# A minibinder for an Acidobacteriaceae response regulator

The target is a response regulator from Acidobacteriaceae.

Target sequence: MEKSAPFTVLCVDDEVLGLQIRKALLEHAGFAVITALNGQEALALFQSKNHSIQIVLLDYLMPGMNGGEVALKLRALDPKVPILMHTACVDLPDEVRGLVDDVLSKGEGPQALLHRMQQVLEASQLAAKRGK

Starting binder: GYSREEAMEILEEFLENYMDNSDAELMAKIARLVVEKEAAKIGEAEEGEEYSEEDIEQFKEDLRRIL

Folding the sequences together gives this model.
Amino acid sequence: MEKSAPFTVLCVDDEVLGLQIRKALLEHAGFAVITALNGQEALALFQSKNHSIQIVLLDYLMPGMNGGEVALKLRALDPKVPILMHTACVDLPDEVRGLVDDVLSKGEGPQALLHRMQQVLEASQLAAKRGK
Amino acid sequence: GYSREEAMEILEEFLENYMDNSDAELMAKIARLVVEKEAAKIGEAEEGEEYSEEDIEQFKEDLRRIL
């Protein structure tokens, strides 16, 4: 395999079933997966020294702290962490779009999800090289 | 109505096509998560229960929404 993706993903969504299914898909694809059911848990896990999170898969429509608020706080913590918004929301505010690296609609299927995660990670790696 | 086993087979076939993936272990794991989670939610996951066509379509919709 020309590329390897042994990255740790933080998956944030308020629905337990969705997290369990995405975890199974992502682990099968070679990711280490950490799940959070809400924004506060996500931020705590992101800051934990027990985890080195290398990409965030983030839902927008969550009660309380929505994905836009989570993305804003993540950017304050790490301006460069790859964030893929994975959501059913069709009309994300431009402000939110500017906080994340890409947006994928839920329902486009598991291959689209895996492909987009790889694209976001590759872009992040290329940006790091060119920033030299 | 469909038995639990029949519902699982239908969902695994759906997943193979939807995911363009033939890994039977992964398909069975995902299908089991959906069937067991929804049955536990309604408290009706025991013997003798059959799944309607509407139940199966709801499982598929859940998978589409999630994936």
């Amino acid at each position: 395999m020309e590329k390897s993706a042994p990255f740790t993903v933080l998956c944030v969504d308020d629905e337990v079933l969705g997290l369990q299914i995405r975890k199974a898909l992502l682990e099968h694809a070679g990711f280490a997966v950490i799940t959070a059911l809400n924004g506060q848990e996500a931020l705590a896990l992101f800051q934990s020294k027990n985890h080195s999170i290398q990409i965030v898969l983030l839902d927008y429509l969550m009660p309380g702290m929505n994905g836009g608020e989570v993305a804003l706080k993540l950017r304050a913590l790490d301006p460069k962490v790859p964030i893929l918004m994975h959501t059913a929301c069709v009309d994300l505010p431009d402000e939110v779009r500017g906080l994340v690296d890409d947006v994928l609609s839920k329902g486009e299927g598991p291959q689209a999800l895996l492909h987009r995660m790889q694209q976001v990670l590759e872009a992040s790696q290329l940006a790091a090289k060119r920033g030299k | 109505g469909y038995s639990r086993e029949e519902a699982m087979e239908i969902l695994e076939e759906f997943l193979e096509n939807y995911m363009d993936n033939s890994d039977a272990e992964l398909m069975a794991k995902i299908a089991r998560l959906v069937v067991e989670k929804e049955a536990a939610k309604i408290g009706e996951a025991e013997e003798g229960e059959e799944y309607s066509e509407e139940d199966i379509e709801q499982f598929k919709e859940d998978l589409r929404r999630i994936l």

All structures, and every verdict on whether a mutation helps or harms binding, are computed rather than measured.

## L26V and V34A

Both mutations lie in helix 2 of the starting binder, the first baseline. L26 rests against target A24, L25 and H28, while V34 only grazes target L17 and I21. With L26V and V34A, the binder is expected to bind far less tightly.

V26 retains only H28, and binder D23 stops packing against that histidine. Shortening two hydrophobic side chains together may leave the helix poorly supported.

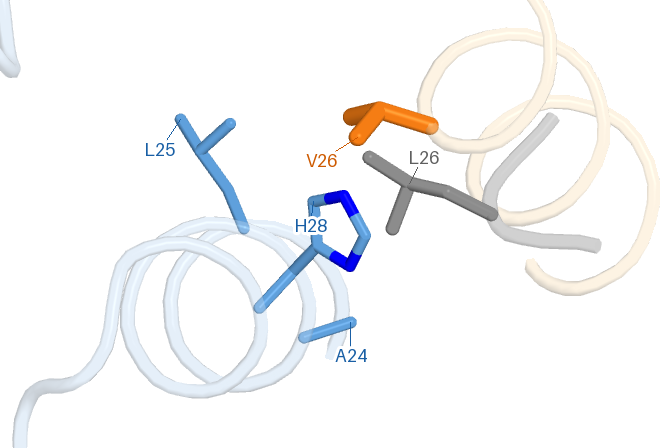
L26V beside target A24, L25 and H28, with the old side chain gray, the new one orange and target residues blue. In every panel, a dashed line is a polar contact in that particular model; the text counts only contacts that most of the models share.

## K29R and L33F

In helix 2, binder K29 touches target A24, and L33 touches target Q20 and I21. This variant's predicted grip is looser than before.

R29 barely reaches A24, and F33 exchanges I21 for target L17. Binder M19 and N21 gain contacts, apparently without compensating. Neither mutation can be blamed separately.

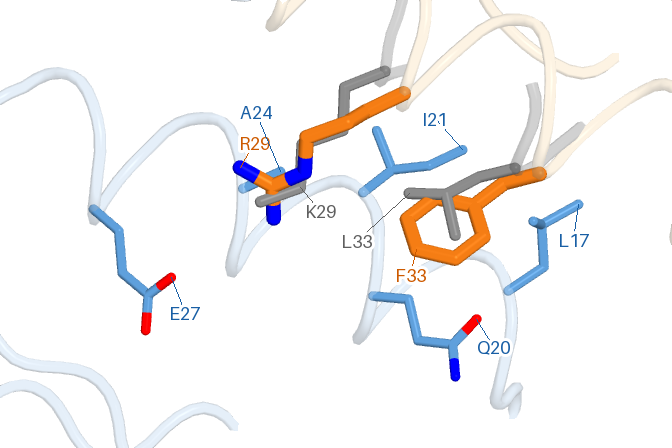
K29R and L33F with target L17, Q20, I21, A24 and E27.

## L67N

The binder's terminal L67 packs against target I21 and P110, and its backbone hydrogen-bonds to that of target G109. For L67N, modelled binding deteriorates relative to the baseline.

N67 makes backbone bonds to target G107 and G109 but loses the packing, and binder L33 and I66 also leave I21. An added hydrogen bond seems a poor exchange for hydrophobic contact here.

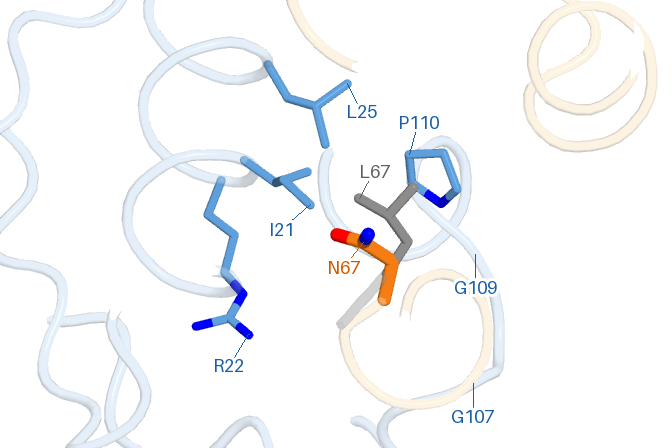
L67N among target I21, G107, G109 and P110.

## L26V

This design shortens only binder L26, the helix 2 neighbor of target A24, L25 and H28. The mutation is predicted to leave the binder about as able to bind, and it is not kept.

V26 holds A24 and H28, while binder I30 picks up L25. The earlier double mutation therefore probably suffers from V34A, alone or in combination.

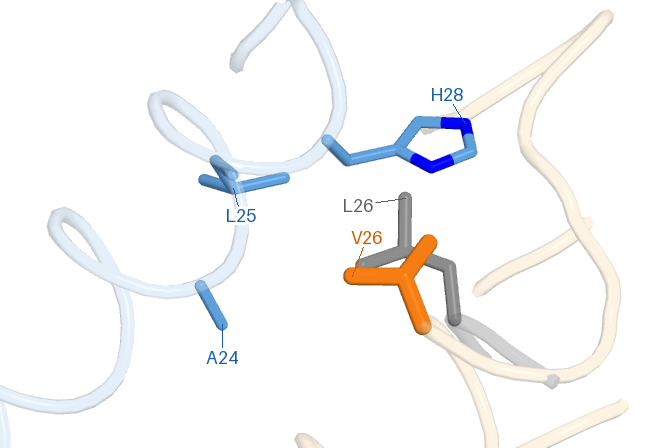
L26V with target A24, L25 and H28.

## I30G

Binder I30, in helix 2, sits against target I21. With I30G, the binder is expected to bind far less tightly.

No reliable bound arrangement emerges. Glycine removes the hydrophobic side chain and tends to destabilize helices, and either effect could be responsible.

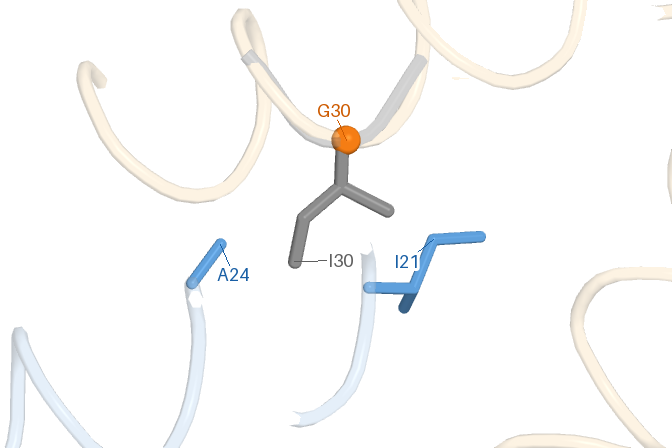
I30G laid onto the baseline pose, with target I21 and A24.

## R65H

Binder R65, in helix 3, forms a salt bridge with target E15. The R65H variant's predicted grip is hardly tighter or looser than before, so arginine stays.

H65 loses the bridge and only brushes target K106. The charge pair seems to contribute little, as is common where water competes for both partners.

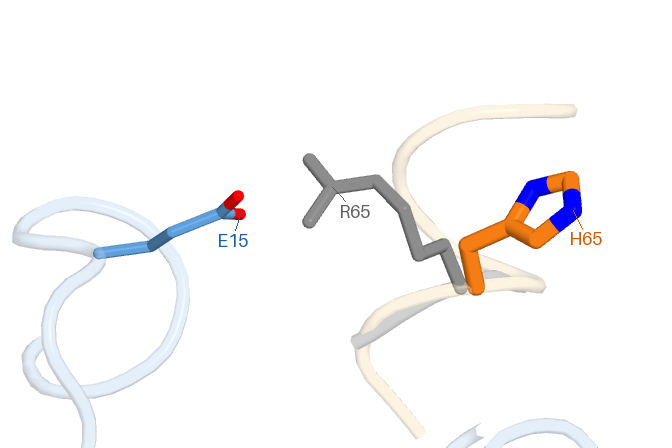
R65H with target E15.

## E38L

Binder E38, in helix 2, lies just within reach of target L17. For E38L, computed binding deteriorates against the baseline.

L38 has no lasting target contact. Binder I66 gains target E15, but it and L33 lose target I21, and L67 loses its backbone bond to target G109. The harm appears indirect, perhaps through a shift in how the helices sit.

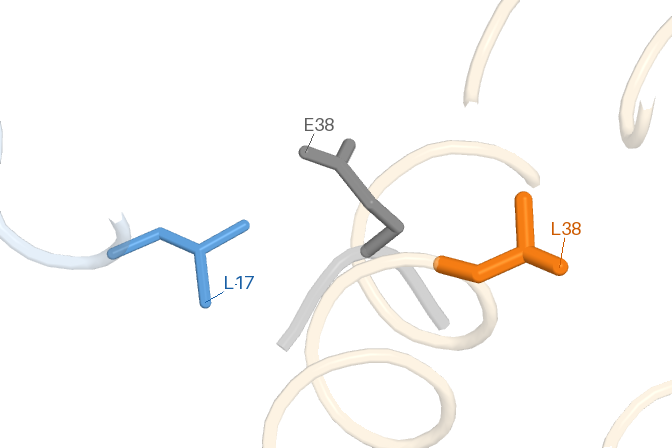
E38L with target L17.

## F14W

Binder F14, in helix 1, makes no steady contact with the target. F14W is predicted to leave the binder better able to bind, and it becomes the baseline.

W14 also stays off the target, although binder L63 now meets target I21. The larger ring may adjust the binder's internal packing, but direct contacts do not explain the gain.

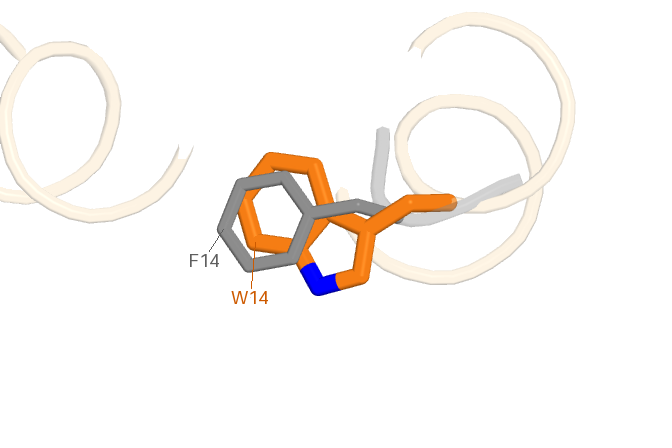
F14W, with no target residue near enough to draw.

## Y18W and L67E

Binder Y18, in helix 1, leans on target P110, and terminal L67 lies against target I21, G109 and P110. With Y18W and L67E, the binder is expected to bind far less tightly.

The complex cannot be modelled with confidence. A charge at the hydrophobic terminal site is a plausible cause, given L67N, though the bulkier W18 may contribute.

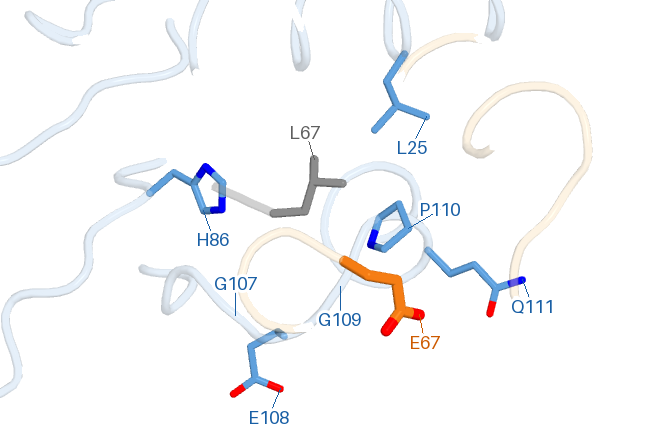
L67E laid onto the baseline pose, near target L25, H86, G109 and P110.

## M19R, D20S, L33M and L67A

Binder M19, in helix 1, touches target L25 and P110, and loop residue D20 grazes target Q111. L33 covers target Q20 and I21, while L67 spans target I21, G109 and P110. This variant's predicted grip is much looser than before.

Its placement on the target is uncertain. M19R and L67A both remove hydrophobic partners of P110, a likely cost that these combined mutations cannot isolate.

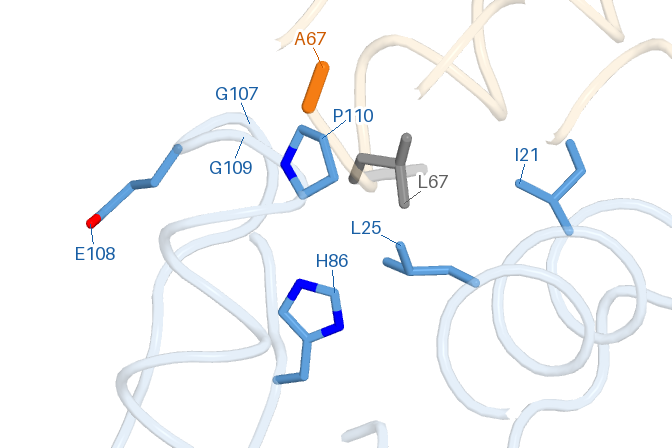
L67A among target I21, L25, H86, G109 and P110.

## M19F, D23T, L33K and K37Y

Binder M19 meets target L25 and P110, and loop residue D23 hydrogen-bonds to target H28. In helix 2, L33 contacts target Q20 and I21, and K37 contacts target L17. For this combination, modelled binding deteriorates sharply from the baseline.

No dependable pose remains. Placing lysine's charge near I21 and removing the aspartate beside H28 are both possible causes.

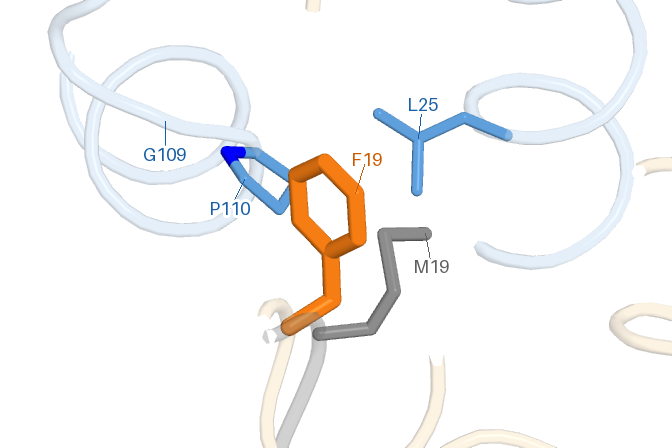
M19F laid onto the baseline pose, with target L25, G109 and P110.

## K37S and I66L

Binder K37 lies against target L17. I66, in helix 3, packs with target L17, G18 and I21, and its backbone hydrogen-bonds to target R22. The pair of mutations is predicted to leave the binder better able to bind, and both join F14W in the baseline.

S37 still touches L17, and L66 keeps all those partners except I21. The contacts do not explain the improvement, though leucine may suit the helix better than beta-branched isoleucine.

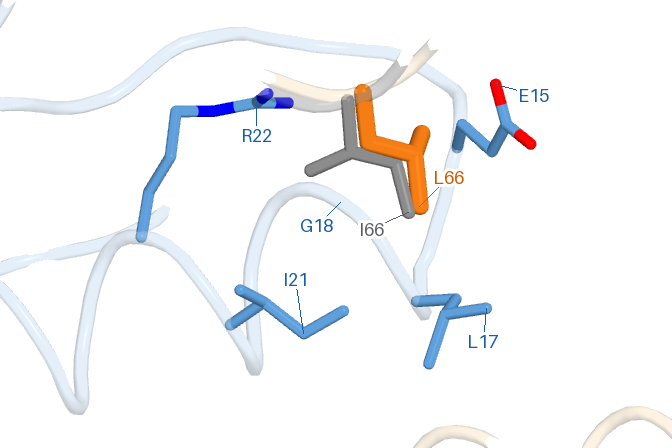
I66L with target E15, L17, G18, I21 and R22.

## D23Q and S37F

Binder D23 engages target H28 from the loop, and S37 touches target L17 from helix 2. With D23Q and S37F, the binder is expected to bind far less tightly.

Q23 preserves the hydrogen bond and packing, F37 adds target V16, and binder L63 loses target I21. These modest changes hardly account for the drop. Lost charge at 23 or added bulk at 37 may matter.

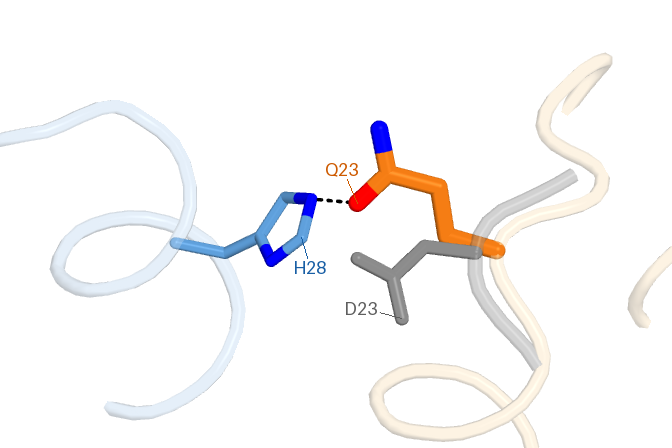
D23Q with target H28.

## I30L, L33M, S37A and R64E

Along binder helix 2, I30 touches target I21, L33 touches target Q20 and I21, and S37 touches target L17. R64, in helix 3, skims target G107. This variant's predicted grip is looser than before.

The helix 2 replacements keep their partners, but E64 has none, binder L63 leaves I21, and L67 loses its backbone bonds to target G107 and G109. A displaced terminus may be the cost.

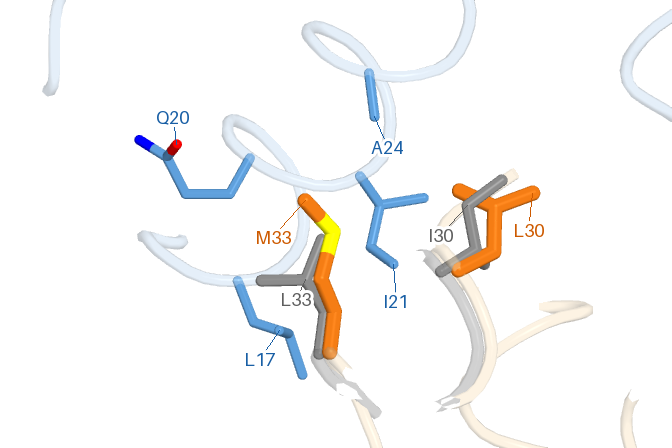
I30L and L33M with target L17, Q20, I21 and A24.

## G1S, L33Y, E38M and L63V

The binder's N-terminal G1 and helix 2 residue E38 have no steady target partners. L33 touches target Q20 and I21, and L63, in helix 3, also touches I21. These mutations are predicted to leave the binder better able to bind, and all four enter the baseline.

Y33 keeps only Q20, and the other three make no lasting contact. However, binder M19, I30 and L67 all gain target L25. Closer hydrophobic packing around that leucine may explain the gain, which belongs to the set as a whole.

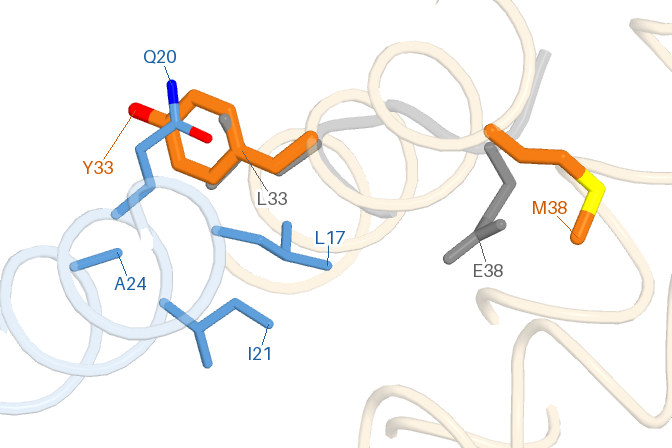
L33Y and E38M with target L17, Q20, I21 and A24.

## M19F

Binder M19, in helix 1, packs against target L25 and P110, with a backbone hydrogen bond to target Q111. With M19F, the binder is expected to bind about as tightly, and methionine stays.

F19 keeps both packing partners but lacks the bond, and binder I30 and L67 lose L25. The ring seems an adequate hydrophobic substitute, and not every contact with L25 appears necessary.

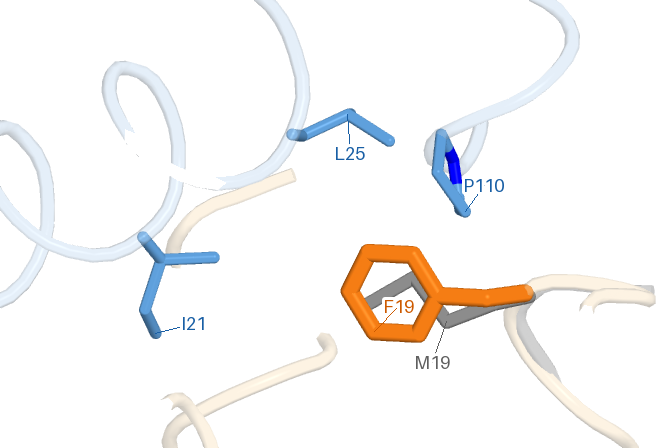
M19F with target I21, L25 and P110.

## K29R, V34M, S37G and D62Y

In binder helix 2, K29 grazes target A24, V34 grazes target L17 and I21, and S37 rests on L17. D62, in helix 3, has no steady target partner. This variant's predicted grip is about the same as before, so the baseline stands.

R29 forms a salt bridge with target E27, and Y62 hydrogen-bonds to target E15 and packs against L17. M34 remains peripheral and G37 loses contact. Glycine's cost to the helix may offset the new interactions.

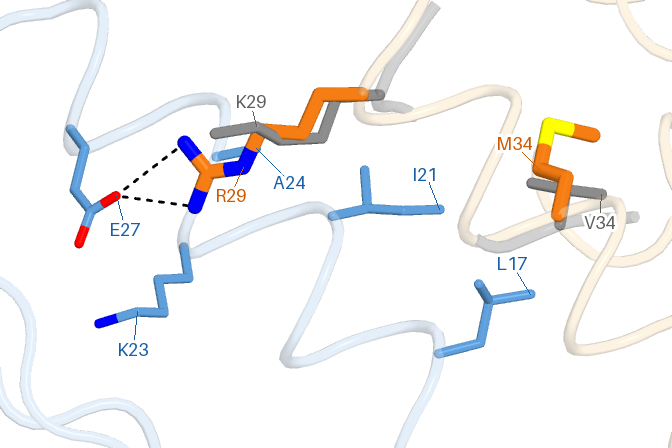
K29R and V34M with target L17, I21, K23, A24 and E27.

## M8V, D23S, E49S and Q58E

Of these binder residues, only D23 steadily engages the target, at H28. M8 lies in helix 1, E49 in a loop and Q58 in helix 3. For this set, computed binding deteriorates relative to the baseline.

S23 scarcely reaches H28, and binder M19, I30 and L67 lose target L25. The missing hydrogen bond is a reasonable suspect, although the other mutations could act through the fold.

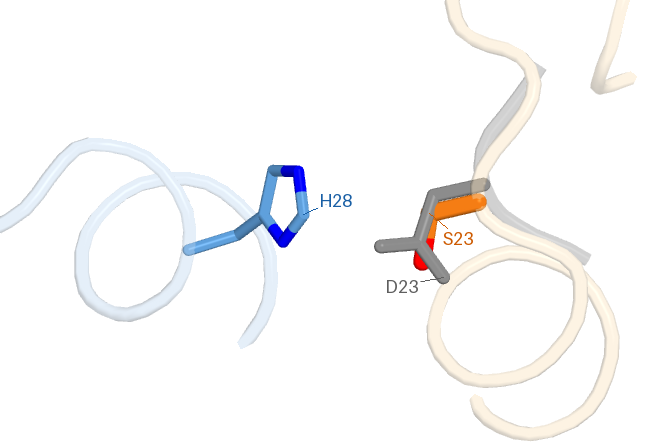
D23S with target H28.

## What this target wants from a binder

The best design carries G1S, F14W, L33Y, K37S, E38M, L63V and I66L. Its interface is modelled with confidence, and it is predicted to bind far better than the starting binder.

Final binder: SYSREEAMEILEEWLENYMDNSDAELMAKIARYVVESMAAKIGEAEEGEEYSEEDIEQFKEDVRRLL

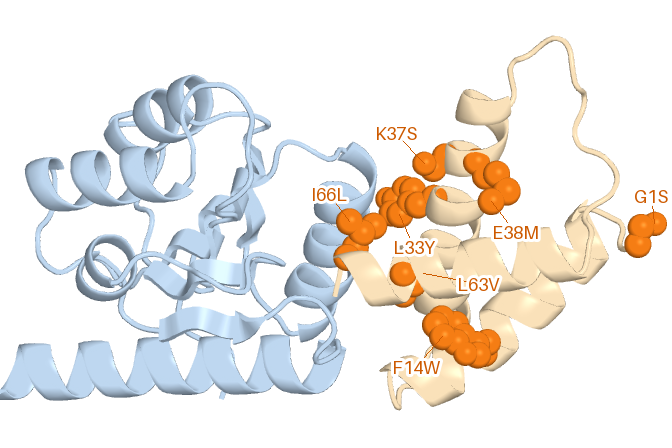
The final complex, with the target pale blue, the binder pale orange and side chains that differ from the start as orange spheres.

The predictions favor hydrophobic cover over target I21, L25 and P110, supplied by binder Y18, M19, I30 and L67. Phenylalanine also serves at 19, and valine can replace binder L26 beside target A24 and H28. Leucine suits position 66, against target L17 and G18. Tryptophan is favored at 14 despite making no steady target contact.

Around this patch, the favored design keeps hydrogen bonds from binder D23 to target H28, from the L66 backbone to target R22, and from the L67 backbone to target H86, G107 and G109. Binder Y33 meets target Q20 and S37 meets target L17, though both are favored only in combination with other mutations. Salt bridges to target E15 or E27 bring no evident advantage.

The predictions disfavor glycine at binder position 30, asparagine at 67, leucine at 38, and shortening 26 and 34 together. Every design that replaces D23, puts an aromatic ring at 37, or puts glutamate or alanine at 67 also fares worse, although none of those changes is tested alone.